The starting design is a 92-residue minibinder against HypA, a nickel metallochaperone for hydrogenase maturation, from Desulfobulbaceae.

Target sequence: MHEFSLAQGLMSQLGELAAAHGAKRIHTVRVSIGSSAGIVVDSFVFGFDALKADWEPARDAILEITRSEGTDLVLTQVEME

Starting binder sequence: HRIRIDIPPAPIQPQLLTRRNARLLVGLLRREGIEASMTETEITVRAGDRVLTQPIPKSPNAVKSPAAREAYVAELERFGDELHEIVAEARQ

Backbone model:
């Protein structure tokens, strides 16, 4: 399972989105985790928490996880300002 | 003002470990009371009699072939799984 490498991928996408929208803060990050993705949710959250701590716009961001059918981890929605 | 952005569905892509993210991980582990250190080329974590290491690629392009990239990502996955267990035990 690729939890930490996937958390790195999520942070990269958030960086691109923040830059594209001129955002100063990220409030909520919504991801969908497929039931067949082979992802341990707590490991993914651990990776996200470790990585967000050093990037000020995301320091207080809330990760919201929805479970779905399928094999993918997908960023579905971001709230920012 | 807060905005909400809907993202076109695409799977999140795994990425290689960077030196910056390795440093952040070491800092988090140390805050949990876990012995961790790094060099320019690897992270080392010690928990009890376990010693875990994970190479840090020199650059994003240092792992050139698709097969080598897949192997590195699989190695990083195992490292992350073991770290998760160690952190869970430390938090008890």
């Amino acid at each position: 399972m690729h939890e930490f490498s996937l958390a790195q991928g999520l942070m990269s996408q958030l960086g691109e989105l923040a830059a594209a929208h001129g955002a100063k803060r990220i409030h909520t990050v919504r991801v969908s985790i497929g039931s067949s993705a082979g992802i341990v949710v707590d490991s993914f959250v651990f990776g996200f928490d470790a990585l967000k701590a050093d990037w000020e716009p995301a320091r207080d961001a809330i990760l919201e996880i929805t479970r779905s059918e399928g094999t993918d981890l997908v960023l579905t929605q971001v709230e920012m300002e | 003002h807060r905005i909400r952005i809907d993202i076109p569905p695409a799977p999140i892509q795994p990425q290689l470990l960077t030196r910056r993210n390795a440093r952040l991980l070491v800092g988090l582990l140390r805050r949990e009371g876990i012995e961790a250190s790094m060099t320019e080329t690897e992270i080392t974590v010690r928990a009890g009699d376990r010693v875990l290491t994970q190479p840090i690629p020199k650059s994003p392009n240092a792992v050139k072939s698709p097969a080598a990239r897949e192997a590195y990502v699989a190695e990083l996955e195992r490292f992350g799984d073991e770290l998760h267990e160690i952190v869970a035990e430390a938090r008890q």

The binder's first strand and following loop pair backbone to backbone with target residues between L73 and M80. The loop then crosses the target's N-terminal helix, while two binder helices cover the surface around target H2, F4, F46 and L51. All structures and binding outcomes here come from computation, not measurement. Each design is compared with the reference, the best design so far.

## Design 1: I7S

Binder loop residue I7 rests against target L17, L75 and T76. Would I7S bind better or worse than the reference?

Result: Neither; predicted binding is about the same. Serine gives up the packing but keeps a backbone hydrogen bond to target T76, which may matter more.

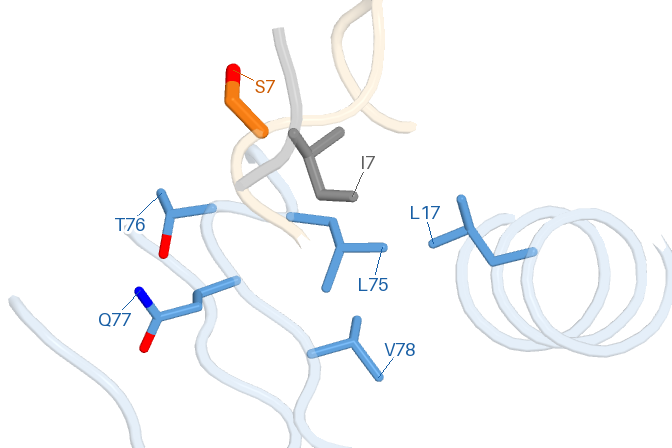
I7S near target L17, L75 and T76, with the old side chain gray, the new one orange and target residues blue. Throughout, dashed lines are the polar contacts of just the one model drawn; some don't hold up in repeat predictions, and the text doesn't count them.

## Design 2: L24P

L24, in the binder's first helix, touches target L51 and D54. Does L24P weaken the interaction?

Result: No, the modelled interaction is essentially unaffected. Proline usually strains a helix, but here it reaches both residues, with some contacts shifting elsewhere.

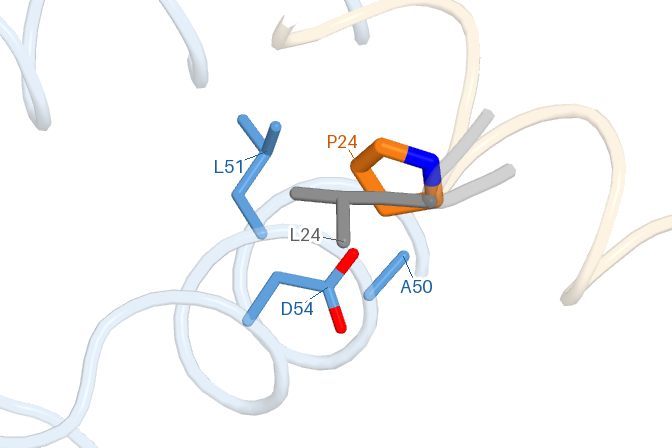
L24P beside target A50, L51 and D54.

## Design 3: L17S

Binder loop residue L17 lies against target F4. What happens to binding with L17S?

Result: It is predicted to go down. The variant cannot be placed reliably on the target, but a small polar serine is plausibly a poor partner for the phenyl ring.

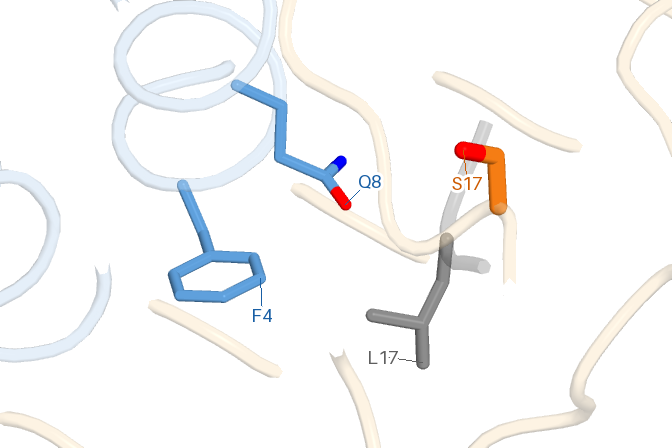
L17S, overlaid on the reference pose, near target F4 and Q8.

## Design 4: R2E and Q15R

In the binder's loops, R2 touches target H27 and forms a salt bridge with E79, while Q15 contacts target S5, Q8, G9 and S12. Would R2E with Q15R bind better or worse?

Result: Worse than the reference, by prediction, and the binding geometry is uncertain. Glutamate may repel target E79, or arginine may crowd the target helix; the effects cannot be separated.

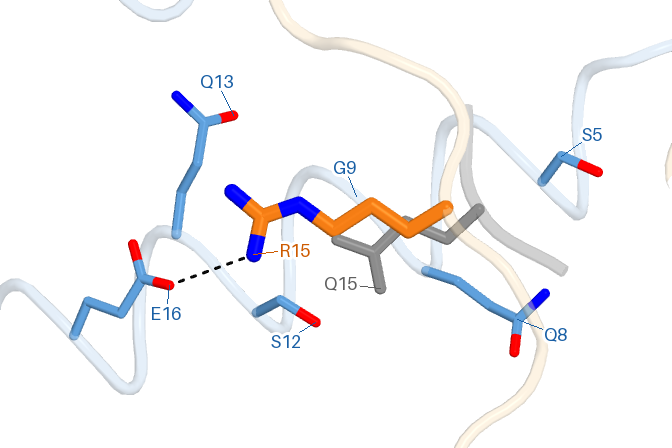
Q15R beside target S5, Q8, G9 and S12.

## Design 5: R20I

R20, in the binder's first helix, forms a salt bridge with target D54. Does R20I weaken the interaction?

Result: Yes, the predicted interaction weakens, and no dependable structure of the complex emerges. Isoleucine cannot pair with a charge, which may explain the loss.

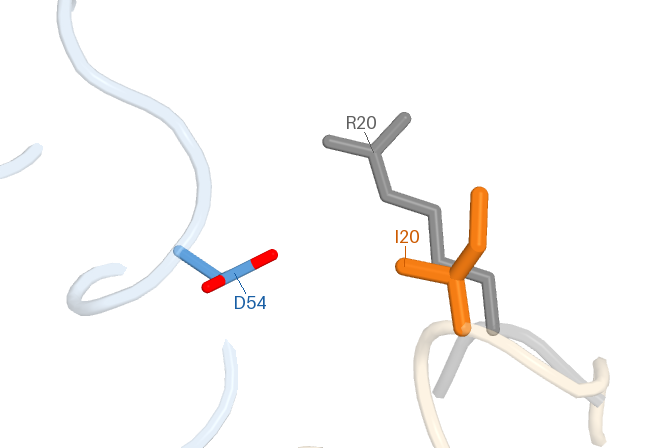
R20I near target D54.

## Design 6: R4T

Binder strand residue R4 touches target Q77 and forms a salt bridge with E79, but also lies near the target's positive R30. What happens to binding with R4T?

Result: It is expected to stay put. Threonine still touches target Q77 and E79, and relief from repulsion may offset the lost bridge.

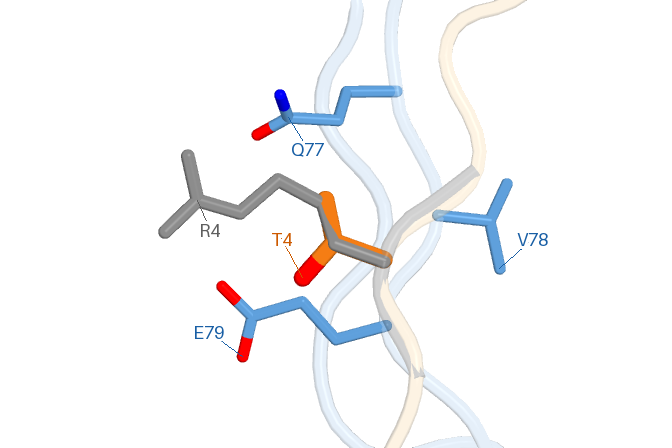
R4T alongside target Q77, V78 and E79.

## Design 7: L28I

L28, in the binder's first helix, sits against target F46 and A50. Would L28I bind better or worse?

Result: Neither; computed binding is about the same. Isoleucine meets the same residues, probably because it is similar in size and equally nonpolar.

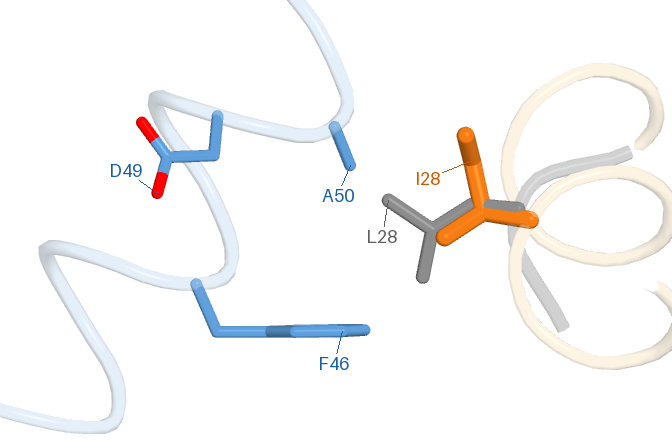
L28I near target F46, D49 and A50.

## Design 8: N21L

N21, in the binder's first helix, hydrogen-bonds to target Q8 and touches L51. Does N21L weaken the interaction?

Result: Yes, the modelled interaction is weaker. Leucine's side chain cannot hydrogen-bond, but with the binder's placement in doubt, the cause remains open.

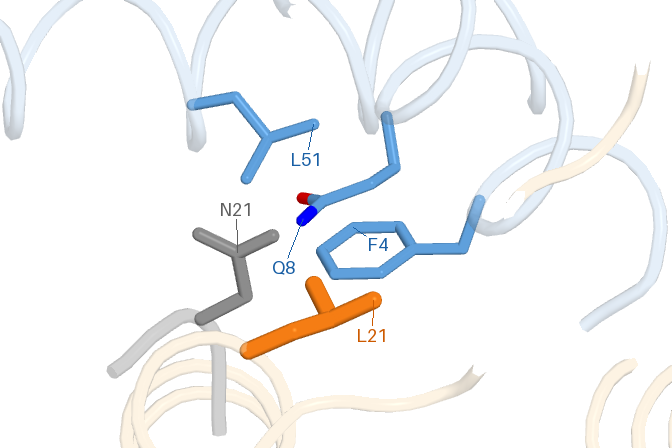
N21L among target F4, Q8 and L51.

## Design 9: I5F and H84I

Binder strand residue I5 packs against target H21 and M80. H84, in the binder's second helix, touches target D42 and hydrogen-bonds to S43. What happens to binding with I5F and H84I?

Result: It likely goes down in the prediction, which yields no trustworthy arrangement. Extra bulk on the strand or the lost hydrogen bond could be responsible.

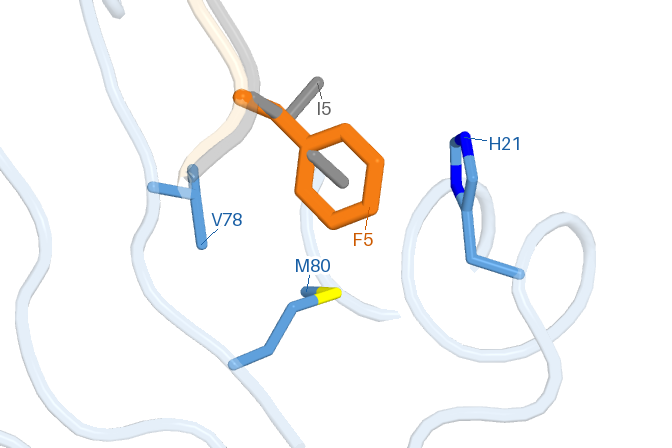
I5F beside target H21, V78 and M80.

## Design 10: N21Y and V73S

Binder N21 contacts target Q8 and L51, while V73, in the binder's second helix, touches target H2. Would N21Y with V73S bind better or worse?

Result: Neither; predicted binding is comparable, so the starting design remains the reference. Tyrosine loses the hydrogen bond to target Q8 but spreads over F4, Q8 and L51, while serine makes no lasting contact. Gains and losses may cancel.

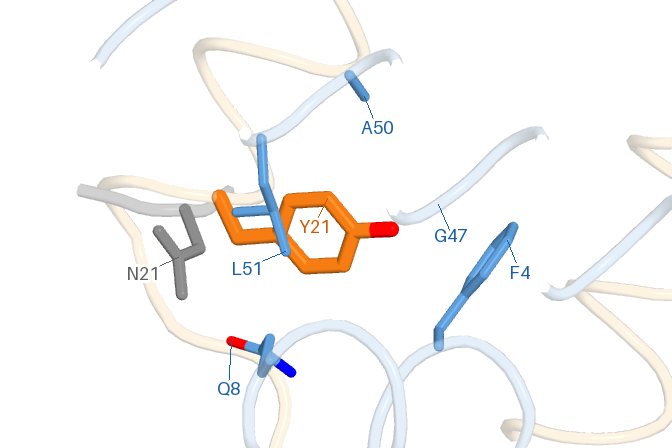
N21Y among target F4, Q8 and L51.

## Design 11: I7H

Binder I7 packs against target L17, L75 and T76 from the loop after the strand. Does I7H weaken the interaction?

Result: No, the computed interaction is essentially unaffected, though the structure is too uncertain to assign contacts. With serine also tolerated, this side chain appears to matter little.

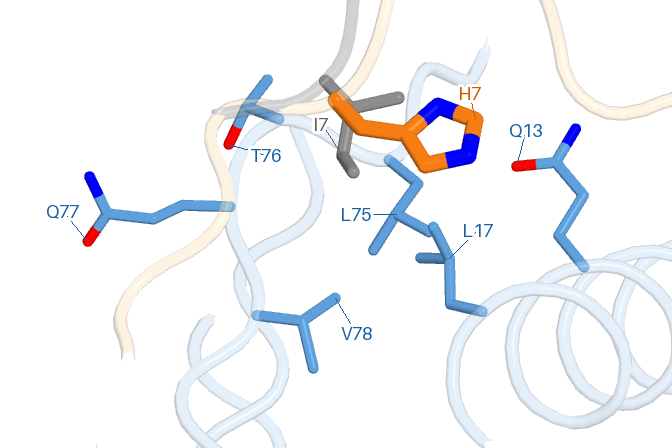
I7H near target Q13, L17, L75 and T76.

## Design 12: L25Y and E77D

L25, in the binder's first helix, touches target F4 and F46. E77, in its second, touches target M1 and H2 and hydrogen-bonds to the M1 backbone. What happens to binding with L25Y and E77D?

Result: It is predicted to go up, and this design becomes the reference. Tyrosine lies against target F4, A50 and L51. Aspartate hydrogen-bonds to target H2 and S5 and to the backbone of F4 and S5, while binder R20 loses its salt bridge. The shorter acid plausibly caps the start of the target helix, and the ring may fill more nonpolar surface, but neither can be credited alone.

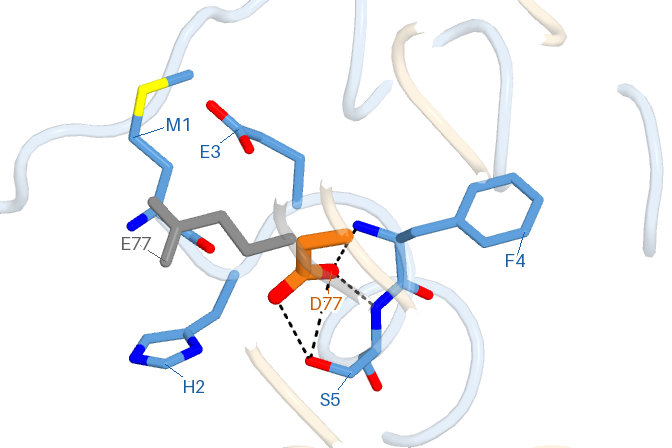
E77D beside target M1, H2, F4 and S5.

## Design 13: Q15A

Binder loop residue Q15 touches target Q8 and G9, with backbone-mediated hydrogen bonds to S5 and Q8. Would Q15A bind better or worse?

Result: Better, by prediction, so Q15A joins the reference. Alanine keeps the backbone bond to target S5 and still touches Q8. No new contact explains the gain, though a small side chain may settle more easily against the helix.

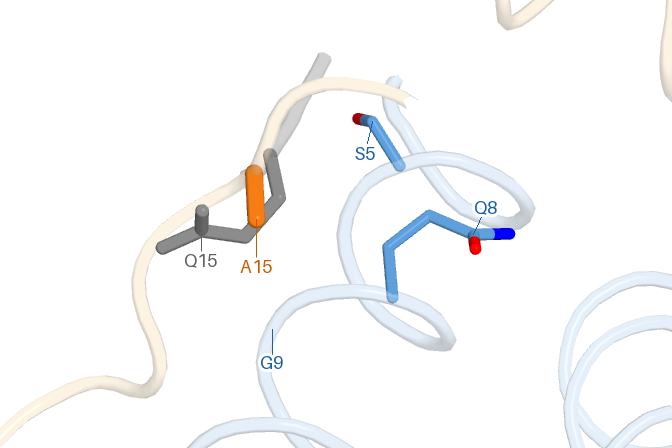
Q15A beside target S5, Q8 and G9.

## Design 14: N21S

In the current reference, binder N21 still hydrogen-bonds to target Q8 and touches L51. Does N21S weaken the interaction?

Result: Yes, the predicted interaction weakens greatly. Serine keeps the bond to target Q8 but no longer reaches L51. Elsewhere, target D54 switches from binder R31 to R20, and binder D77 and L83 lose contacts. Lost packing may contribute, although leucine's earlier result suggests that bulk alone is insufficient.

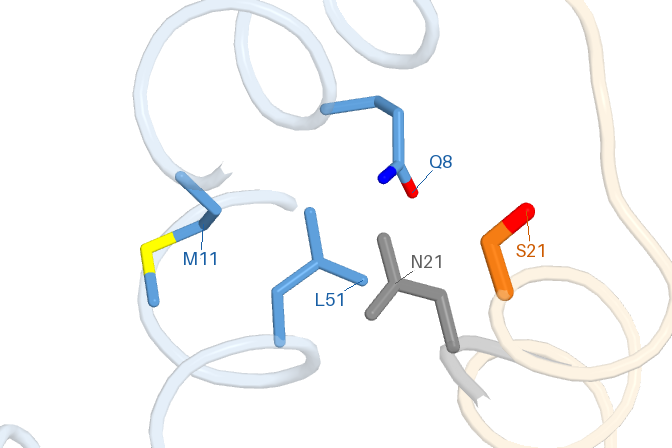
N21S near target Q8, M11 and L51.

## Design 15: R31K and V73Q

R31, in the binder's first helix, forms a salt bridge with target D54, while binder V73 only grazes target H2 and S5. What happens to binding with R31K and V73Q?

Result: It is expected to fall sharply. Lysine holds no stable contact. Glutamine hydrogen-bonds to target S5, but binder D77 loses its bonds to the target backbone and binder L76 leaves target F4. The broken bridge, the disturbed helix cap or both may account for the fall.

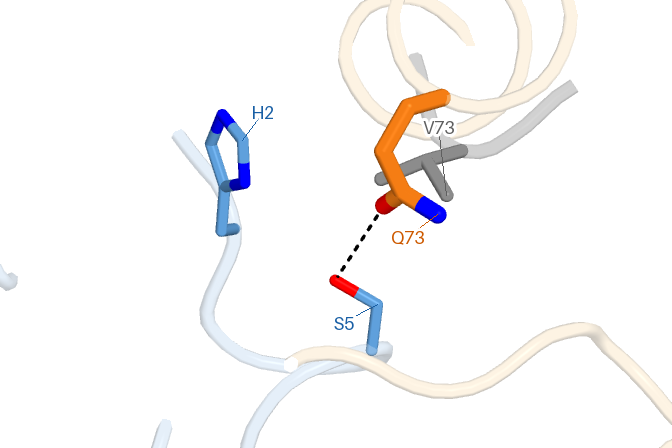
V73Q beside target H2 and S5.

## Design 16: L28F

Binder L28 still rests on target F46 and A50 from the first helix. Would L28F bind better or worse?

Result: Better in the prediction, making this the new reference. Phenylalanine has the same partners as leucine and isoleucine, so the benefit may come from its broader ring covering them more fully.

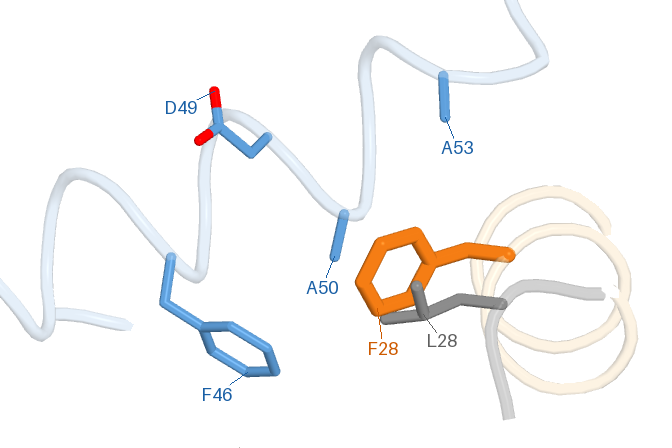
L28F near target F46, D49, A50 and A53.

## What the predictions favor

The best design carries Q15A, L25Y, L28F and E77D, and its predicted binding is far better than the starting design's.

Final binder sequence: HRIRIDIPPAPIQPALLTRRNARLYVGFLRREGIEASMTETEITVRAGDRVLTQPIPKSPNAVKSPAAREAYVAELDRFGDELHEIVAEARQ

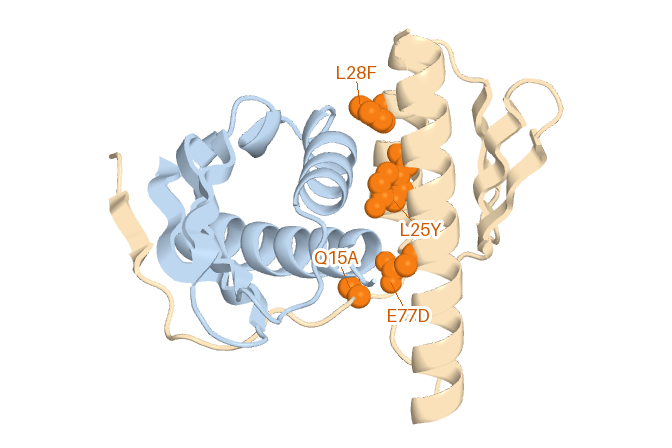
The final complex, with the target pale blue, the binder pale orange and the side chains that differ from the start as orange spheres.

Along the target's strand, the predictions favor backbone pairing through binder positions 3, 5, 7 and 12, and they tolerate the side-chain changes tried at 4 and 7. Against the target's N-terminal helix, they favor a small alanine at binder 15. Over target F4, F46, A50 and L51, they favor aromatic rings: phenylalanine at binder 28 and tyrosine at 25. That tyrosine is tested only together with aspartate at 77, which hydrogen-bonds to the start of the target helix.

The predictions also favor keeping asparagine at binder 21 and an arginine within reach of target D54, supplied by binder R31 in the best design. Binder substitutions to avoid are L17S, R20I, N21L and especially N21S. The pairs R2E with Q15R, I5F with H84I and, most of all, R31K with V73Q are also disfavored, though each member's share is unknown.